The target is the molybdopterin synthase sulfur carrier subunit from Actinomycetota.

Target sequence: MTVTVRFFAGARQAAGTASEETELPDGARVTDLVRTLAAAHGPALARVLASSSFLVDEVGGSPERVIPSGAVVDVLPPFSGG

Starting nanobody, numbered sequentially rather than by an antibody scheme: EVQLVESGGGLVQPGGSLTLSCAASGSTVSNYLLAWYRQAPGKKRELVAGISSSGIIGYMDSVKGRFTISRDNAKNSVYLQMNSLRAEDTAVYYCAEQNEDDVDDSYWGQGTLVTVSS

The predicted pose of the binder on its target:
């Protein structure tokens, strides 16, 4: 199945793009998406993803959550200021 | 210097409502990803809601339908309207910002306590 991934702020900078489409097995979870993105982009994005929040169709939740086919997943980076 | 100051927290009964506000100074929020996080005792800080500089909004599933995030760039502020509050919403609420184009330009507020108790 194909999902659309949108990257914001620090996640966008680490990914080098504002959005991309990612192929996943049917029934894949947010943790599976993270692994796929880390493999495709390498360690800079992998480090950001480890502390990022994920919104599936504008709803956040557990990383064990199943991603629906055709979903839009938003990646919100960690906020590190202060 | 950049500061984020949350206000609007307090004690409220289950089913009640509160509006949290976060005013930024030393920065202009218009190009910032803005978010509310919360931290309950003994738990990790978790995202509650986010709003991008382009107006894309997302909510954690536990609050969707009850909470509304908004931004007012002219007032340099972000808001969280919390309705139908539950005991599990008890936490310190933090606003946060990150510049969409400069990741080192990222800040947290000091937090405001929300207690939902009968």

Every structure here, and every effect of a sequence change, is inferred from computer predictions rather than measured.

## Serine at 100

What does E100S do in the binder's CDR3 loop? It is predicted to weaken binding. In the starting design, our first baseline, the Glu100 side chain hydrogen-bonds to the backbone of target Ala9, while its own backbone bonds to target Arg12. Serine may be too short to reach Ala9, though the variant cannot be placed reliably enough to tell. We keep Glu100.

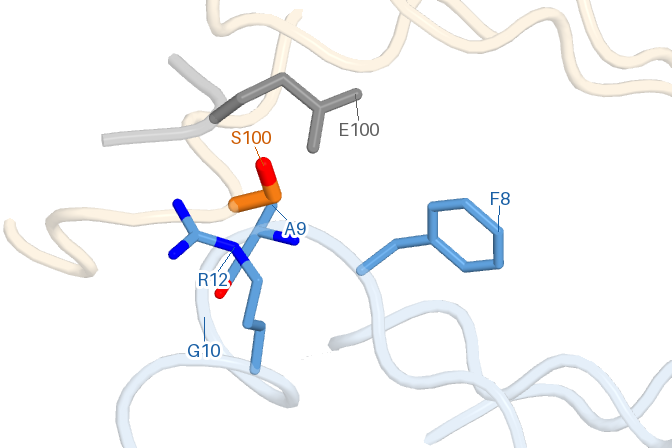
E100S is overlaid on the baseline pose near target Ala9 and Arg12, with the old side chain gray, the new one orange and target residues blue. Here and below, any dashes link polar atoms that lie close in one sampled model; the description keeps to bonds found in a majority of the models.

## Positions 58 and 98

How does G58I+Q98E fare? Predicted affinity falls, and the baseline stands. Binder Gly58, in CDR2, only grazes target Leu55 and Glu58. Binder Gln98, in CDR3, rests against target Ala9 and Phe79 and hydrogen-bonds to the backbone of Gly10 and Pro78. Glutamate lacks glutamine's hydrogen-bond donor, and isoleucine adds bulk, but with no dependable structure we cannot assign the loss to either.

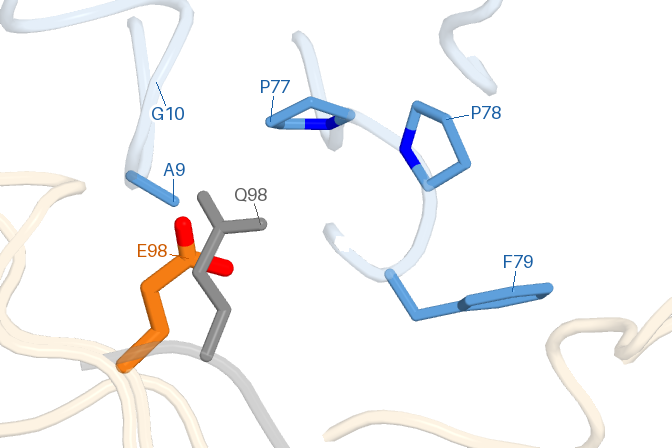
Q98E is shown with target Ala9, Gly10, Pro78 and Phe79.

## Valine at 59

What happens when Y59V replaces a ring in CDR2 with a small branched side chain? Predicted binding is improved, and this variant becomes the baseline. Both residues make backbone-to-backbone hydrogen bonds with target Glu58 and Gly60. Such bonds need no particular side chain, which may be why valine is tolerated, but they do not explain the gain.

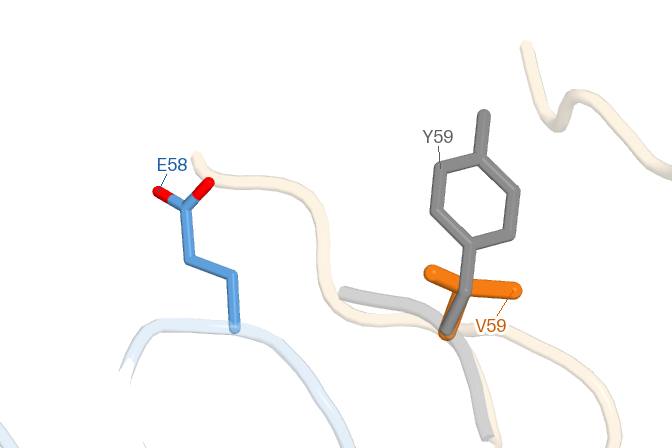
Y59V appears beside target Glu58.

## Proline at 103

And if V103P puts a proline into CDR3? Predicted affinity rises, so we carry Pro103 forward alongside Val59. The proline lies against target Gly10 and Gln13, both in a helix, just as valine did. Because its ring restricts the backbone, it may help hold the loop in a shape that fits this surface.

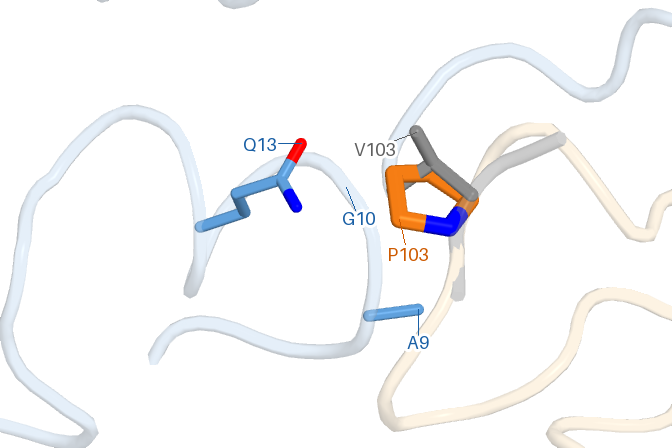
V103P is drawn with target Ala9, Gly10 and Gln13.

## Leucine at 98

What should we expect from Q98L, which roughly preserves size? Predicted binding is greatly reduced, and no convincing complex emerges. Leucine could in principle cover target Ala9 and Phe79, but its side chain cannot hydrogen-bond to the backbone of Gly10 or Pro78. This single change suggests that the amide of binder Gln98 matters, and glutamine stays.

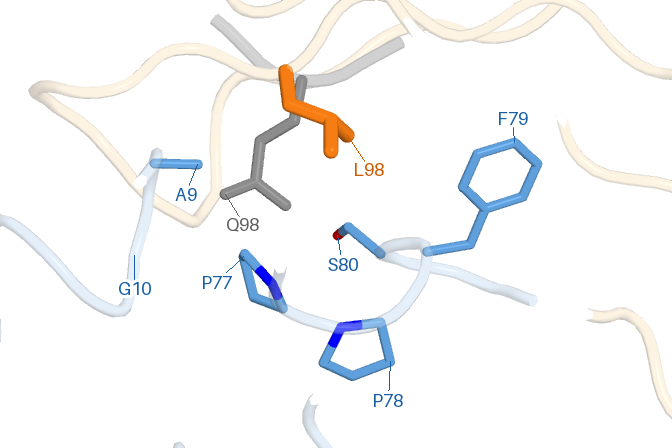
Q98L is seen among target Ala9, Gly10 and Pro77 through Ser80.

## Positions 57 and 106

Where does I57T+S106Q take us? It is predicted to strengthen binding greatly, and both changes join the baseline. Binder position 57 only brushes target Glu58, before and after. At binder position 106, serine hydrogen-bonds to the backbone of target Ser80; the longer glutamine keeps that bond, adds one to the Ser80 side chain, and packs against Phe79 and Ser80.

Nearby, binder Trp108 shifts its hydrogen bond from the backbone of target Phe79 to that of Ser80 and gains contact with Gly81. A fuller grip on the target's tail is a plausible explanation, although neither change is tested alone.

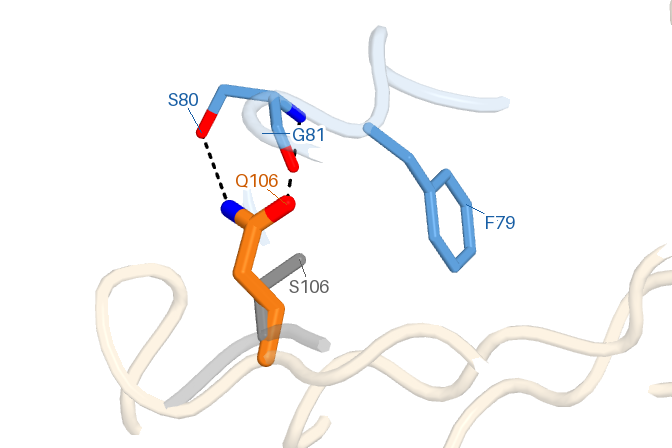
S106Q is shown with target Phe79, Ser80 and Gly81.

## Positions 52 and 58

What about S52A+G58R, both in CDR2? Predicted affinity falls sharply, and neither change is kept. In the baseline, binder Ser52 sits against target Phe8, and Gly58 lies just within reach of target Leu55 and Glu58. The variant's placement is uncertain. Arginine may crowd a spot that suits glycine, or the missing serine hydroxyl may matter.

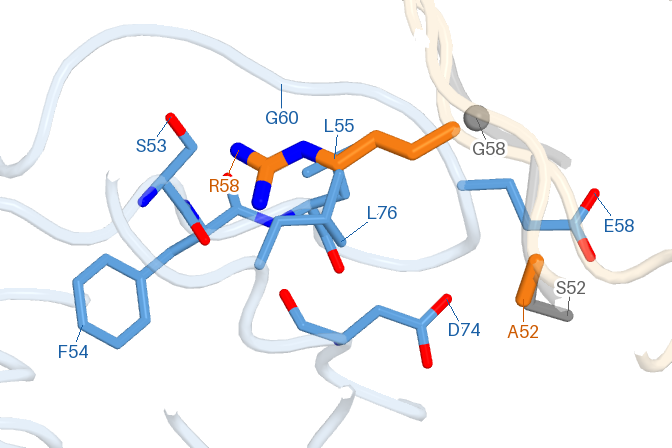
S52A+G58R is overlaid on the baseline pose, with target residues including Leu55, Glu58 and Leu76.

## Tyrosines at 100 and 103

How does CDR3 respond to E100Y+P103Y? Predicted binding is much reduced, so the baseline holds. The variant gives up both the carboxylate that bonds to target Ala9 and the compact proline against Gly10 and Gln13. Large rings may fit poorly here, but there is no trustworthy structure to confirm it.

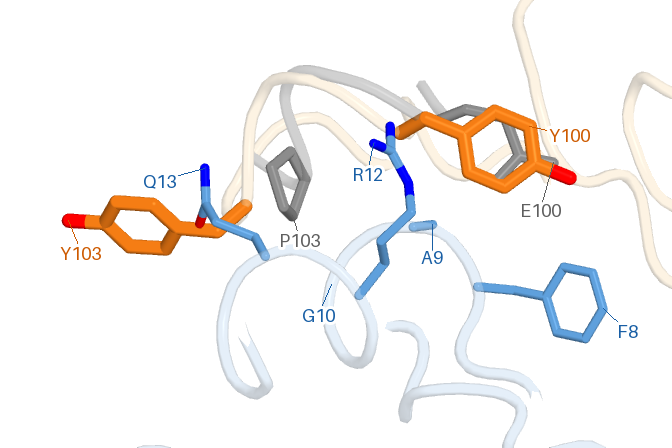
E100Y+P103Y is superimposed on the baseline pose near target Ala9, Gly10, Arg12 and Gln13.

## Positions 98 and 100

Suppose Q98I+E100L makes two polar positions hydrophobic: what follows? The pair is predicted to weaken binding severely and is set aside, with no clear binding orientation. In the baseline, these side chains hydrogen-bond to the target backbone at Ala9, Gly10 and Pro78. Hydrocarbon replacements would probably leave those polar groups without partners.

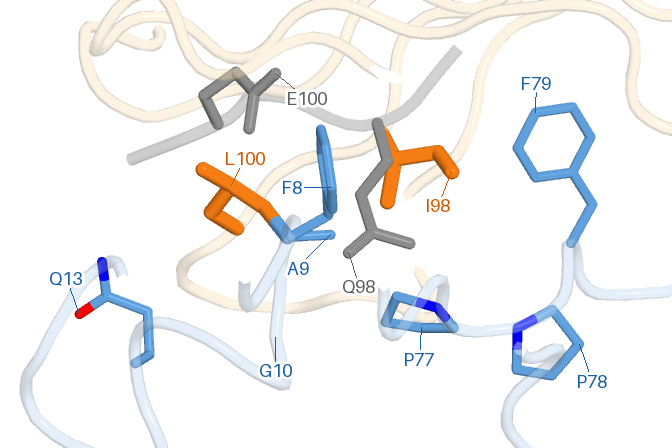
Q98I+E100L appears with target Ala9, Gly10, Pro78 and Phe79.

## Isoleucine at 100

What does E100I do by itself? Predicted affinity falls steeply, and Glu100 remains. The modelled complex is too uncertain to read, but isoleucine, like serine earlier, removes the carboxylate that reaches the backbone of target Ala9. Together, these single changes suggest that the position needs both length and a hydrogen-bond acceptor.

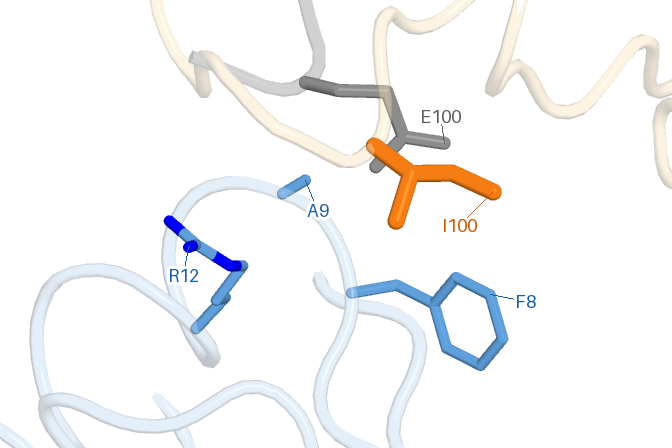
E100I is drawn beside target Phe8, Ala9 and Arg12.

## Positions 98 and 106

What if Q98R+Q106H exchanges two glutamines for other polar residues? Predicted binding is greatly reduced, and both glutamines stay. Arginine may be too long for the space by target Ala9 and Phe79, while histidine may miss the bonds to Ser80. Without a reliable pose these are inferences, but polarity alone seems insufficient.

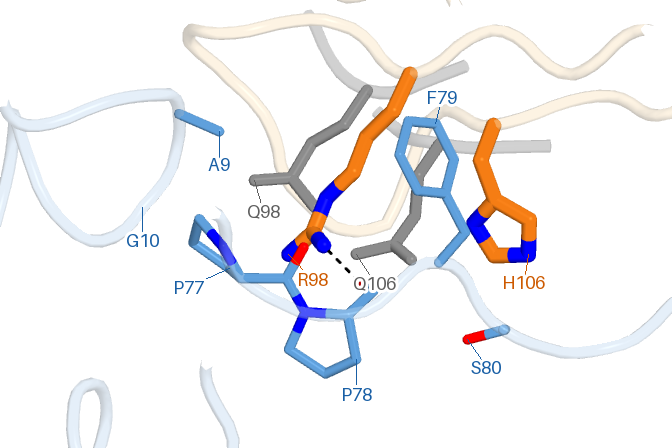
Q98R+Q106H is shown with target Ala9, Gly10 and Pro77 through Ser80.

## Glutamine at 101

What is the effect of removing a charge with D101Q? Predicted binding is essentially unchanged, and the baseline keeps Asp101. That aspartate forms a salt bridge with target Arg12, whereas glutamine finds no lasting partner. Binder Glu100 also loses its backbone bond to Arg12, while Pro103 gains contact with target Ala9. Either the Arg12 interactions contribute little, or the new packing offsets their loss.

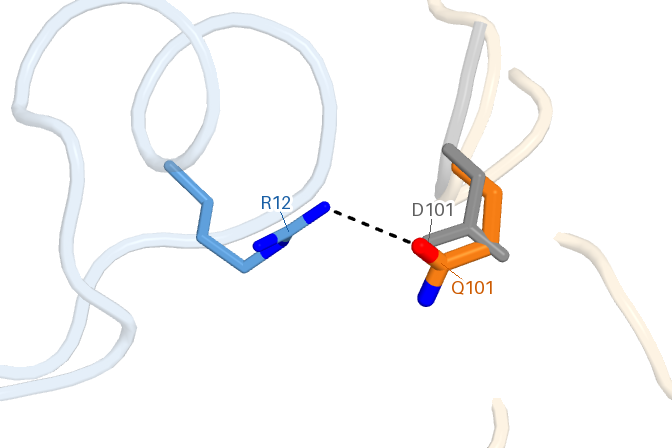
D101Q is seen next to target Arg12.

## Glycine at 98

What happens when Q98G removes a side chain altogether? It is predicted to weaken binding markedly and is not adopted. No well-defined complex results. Glycine can supply neither glutamine's packing on target Ala9 and Phe79 nor its bonds to Gly10 and Pro78, and it may also loosen the loop.

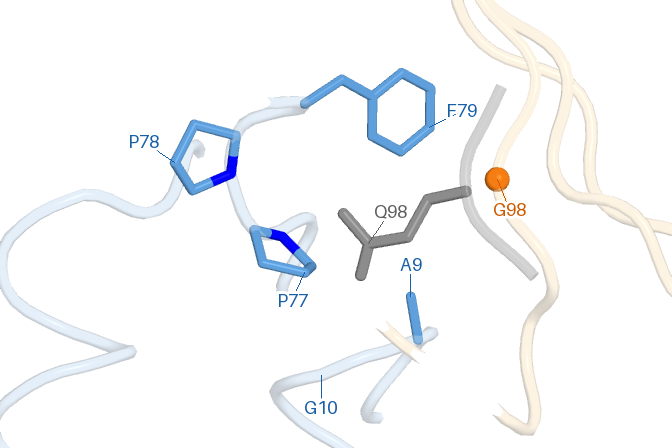
Q98G is pictured with target Ala9, Gly10, Pro78 and Phe79.

## Positions 99 and 100

How about rearranging the loop's charges with N99D+E100R? Predicted affinity falls far below the baseline, which we retain. Binder Asn99 makes only glancing contact with target Ala9, whereas Glu100 bonds to its backbone. Arginine cannot accept that bond and might be repelled by target Arg12. The variant's position is unresolved, however, and Asp99 may share the blame.

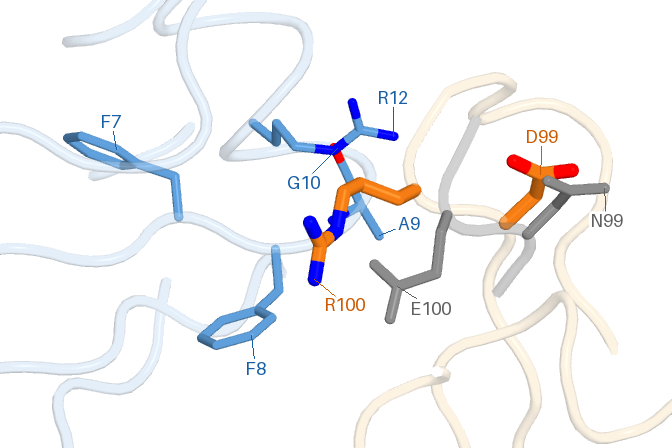
N99D+E100R is overlaid on the baseline pose near target Phe8, Ala9 and Arg12.

## Threonine at 56

What comes of I56T in CDR2? Predicted affinity stays about level, and Ile56 is kept. Isoleucine leans on target Arg6 and Phe8, both in a strand, while the smaller threonine touches only Phe8. The contact with Arg6 therefore appears dispensable.

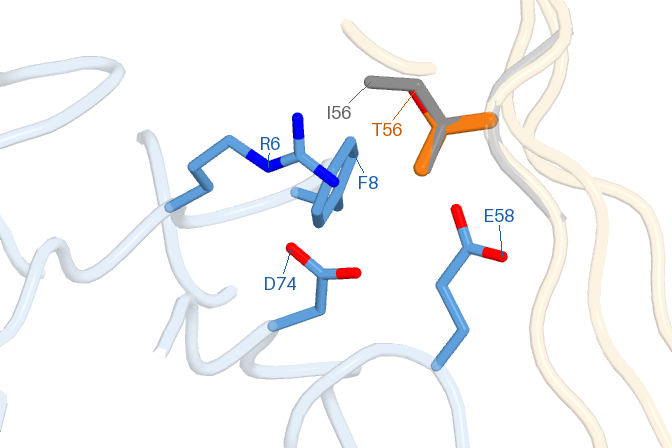
I56T is shown with target Arg6, Phe8, Glu58 and Asp74.

## Tyrosine at 33

What does L33Y do in CDR1? Predicted binding is sharply reduced, so Leu33 stays. Leucine nestles against target Ala9, Pro77 and Phe79. Tyrosine still meets Phe79 but trades the others for Phe8 and Leu76. The larger ring probably fits this spot less well, and its new contacts do not seem to compensate.

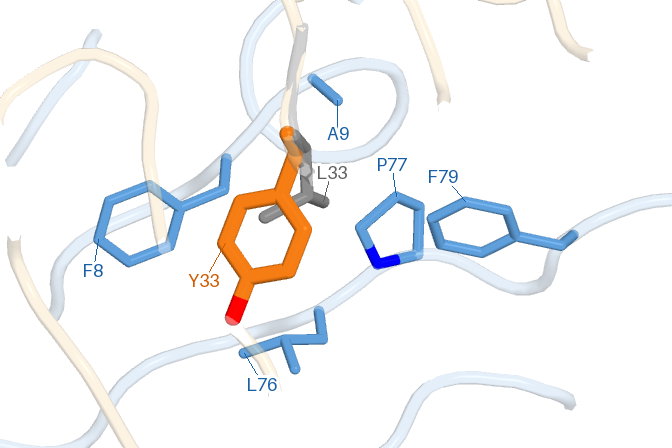
L33Y is drawn among target Phe8, Ala9, Leu76, Pro77 and Phe79.

## What the predictions favor

The best design overall carries I57T+Y59V+V103P+S106Q. It has a confidently modelled interface and is predicted to bind far more strongly than the start.

Final sequence: EVQLVESGGGLVQPGGSLTLSCAASGSTVSNYLLAWYRQAPGKKRELVAGISSSGITGVMDSVKGRFTISRDNAKNSVYLQMNSLRAEDTAVYYCAEQNEDDPDDQYWGQGTLVTVSS

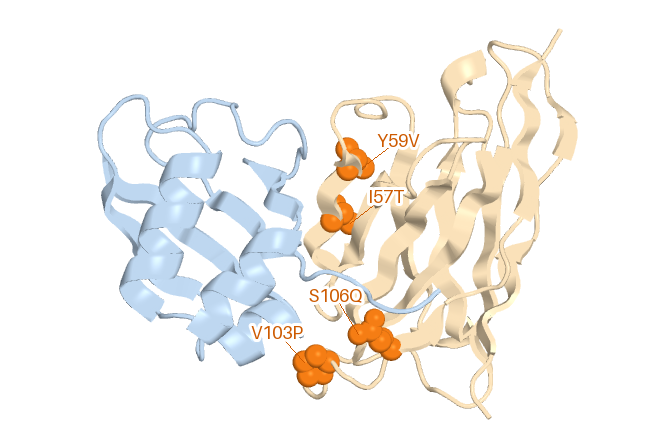
The whole final complex shows the target in pale blue and the binder in pale orange, with side chains that differ from the start as orange spheres.

So what does this target want from a binder? The predictions favor enclosing target Phe79 with binder Leu33, Ala35, Tyr37, Ala96, Gln98, Gln106 and Trp108, although several of these are never varied. They also favor polar side chains that reach the target's backbone: glutamine at 98 for Gly10 and Pro78, glutamate at 100 for Ala9, and glutamine at 106 for Ser80, the last introduced together with Thr57.

Elsewhere on the binder, they prefer proline at 103 against the helix and valine at 59, where the hydrogen bonds run between backbones. Positions 56 and 101 tolerate threonine and glutamine, respectively. The predictions argue against replacing Gln98 or Glu100, against tyrosine at 33 and, less certainly because it is tested only in pairs, against a bulky side chain in place of Gly58.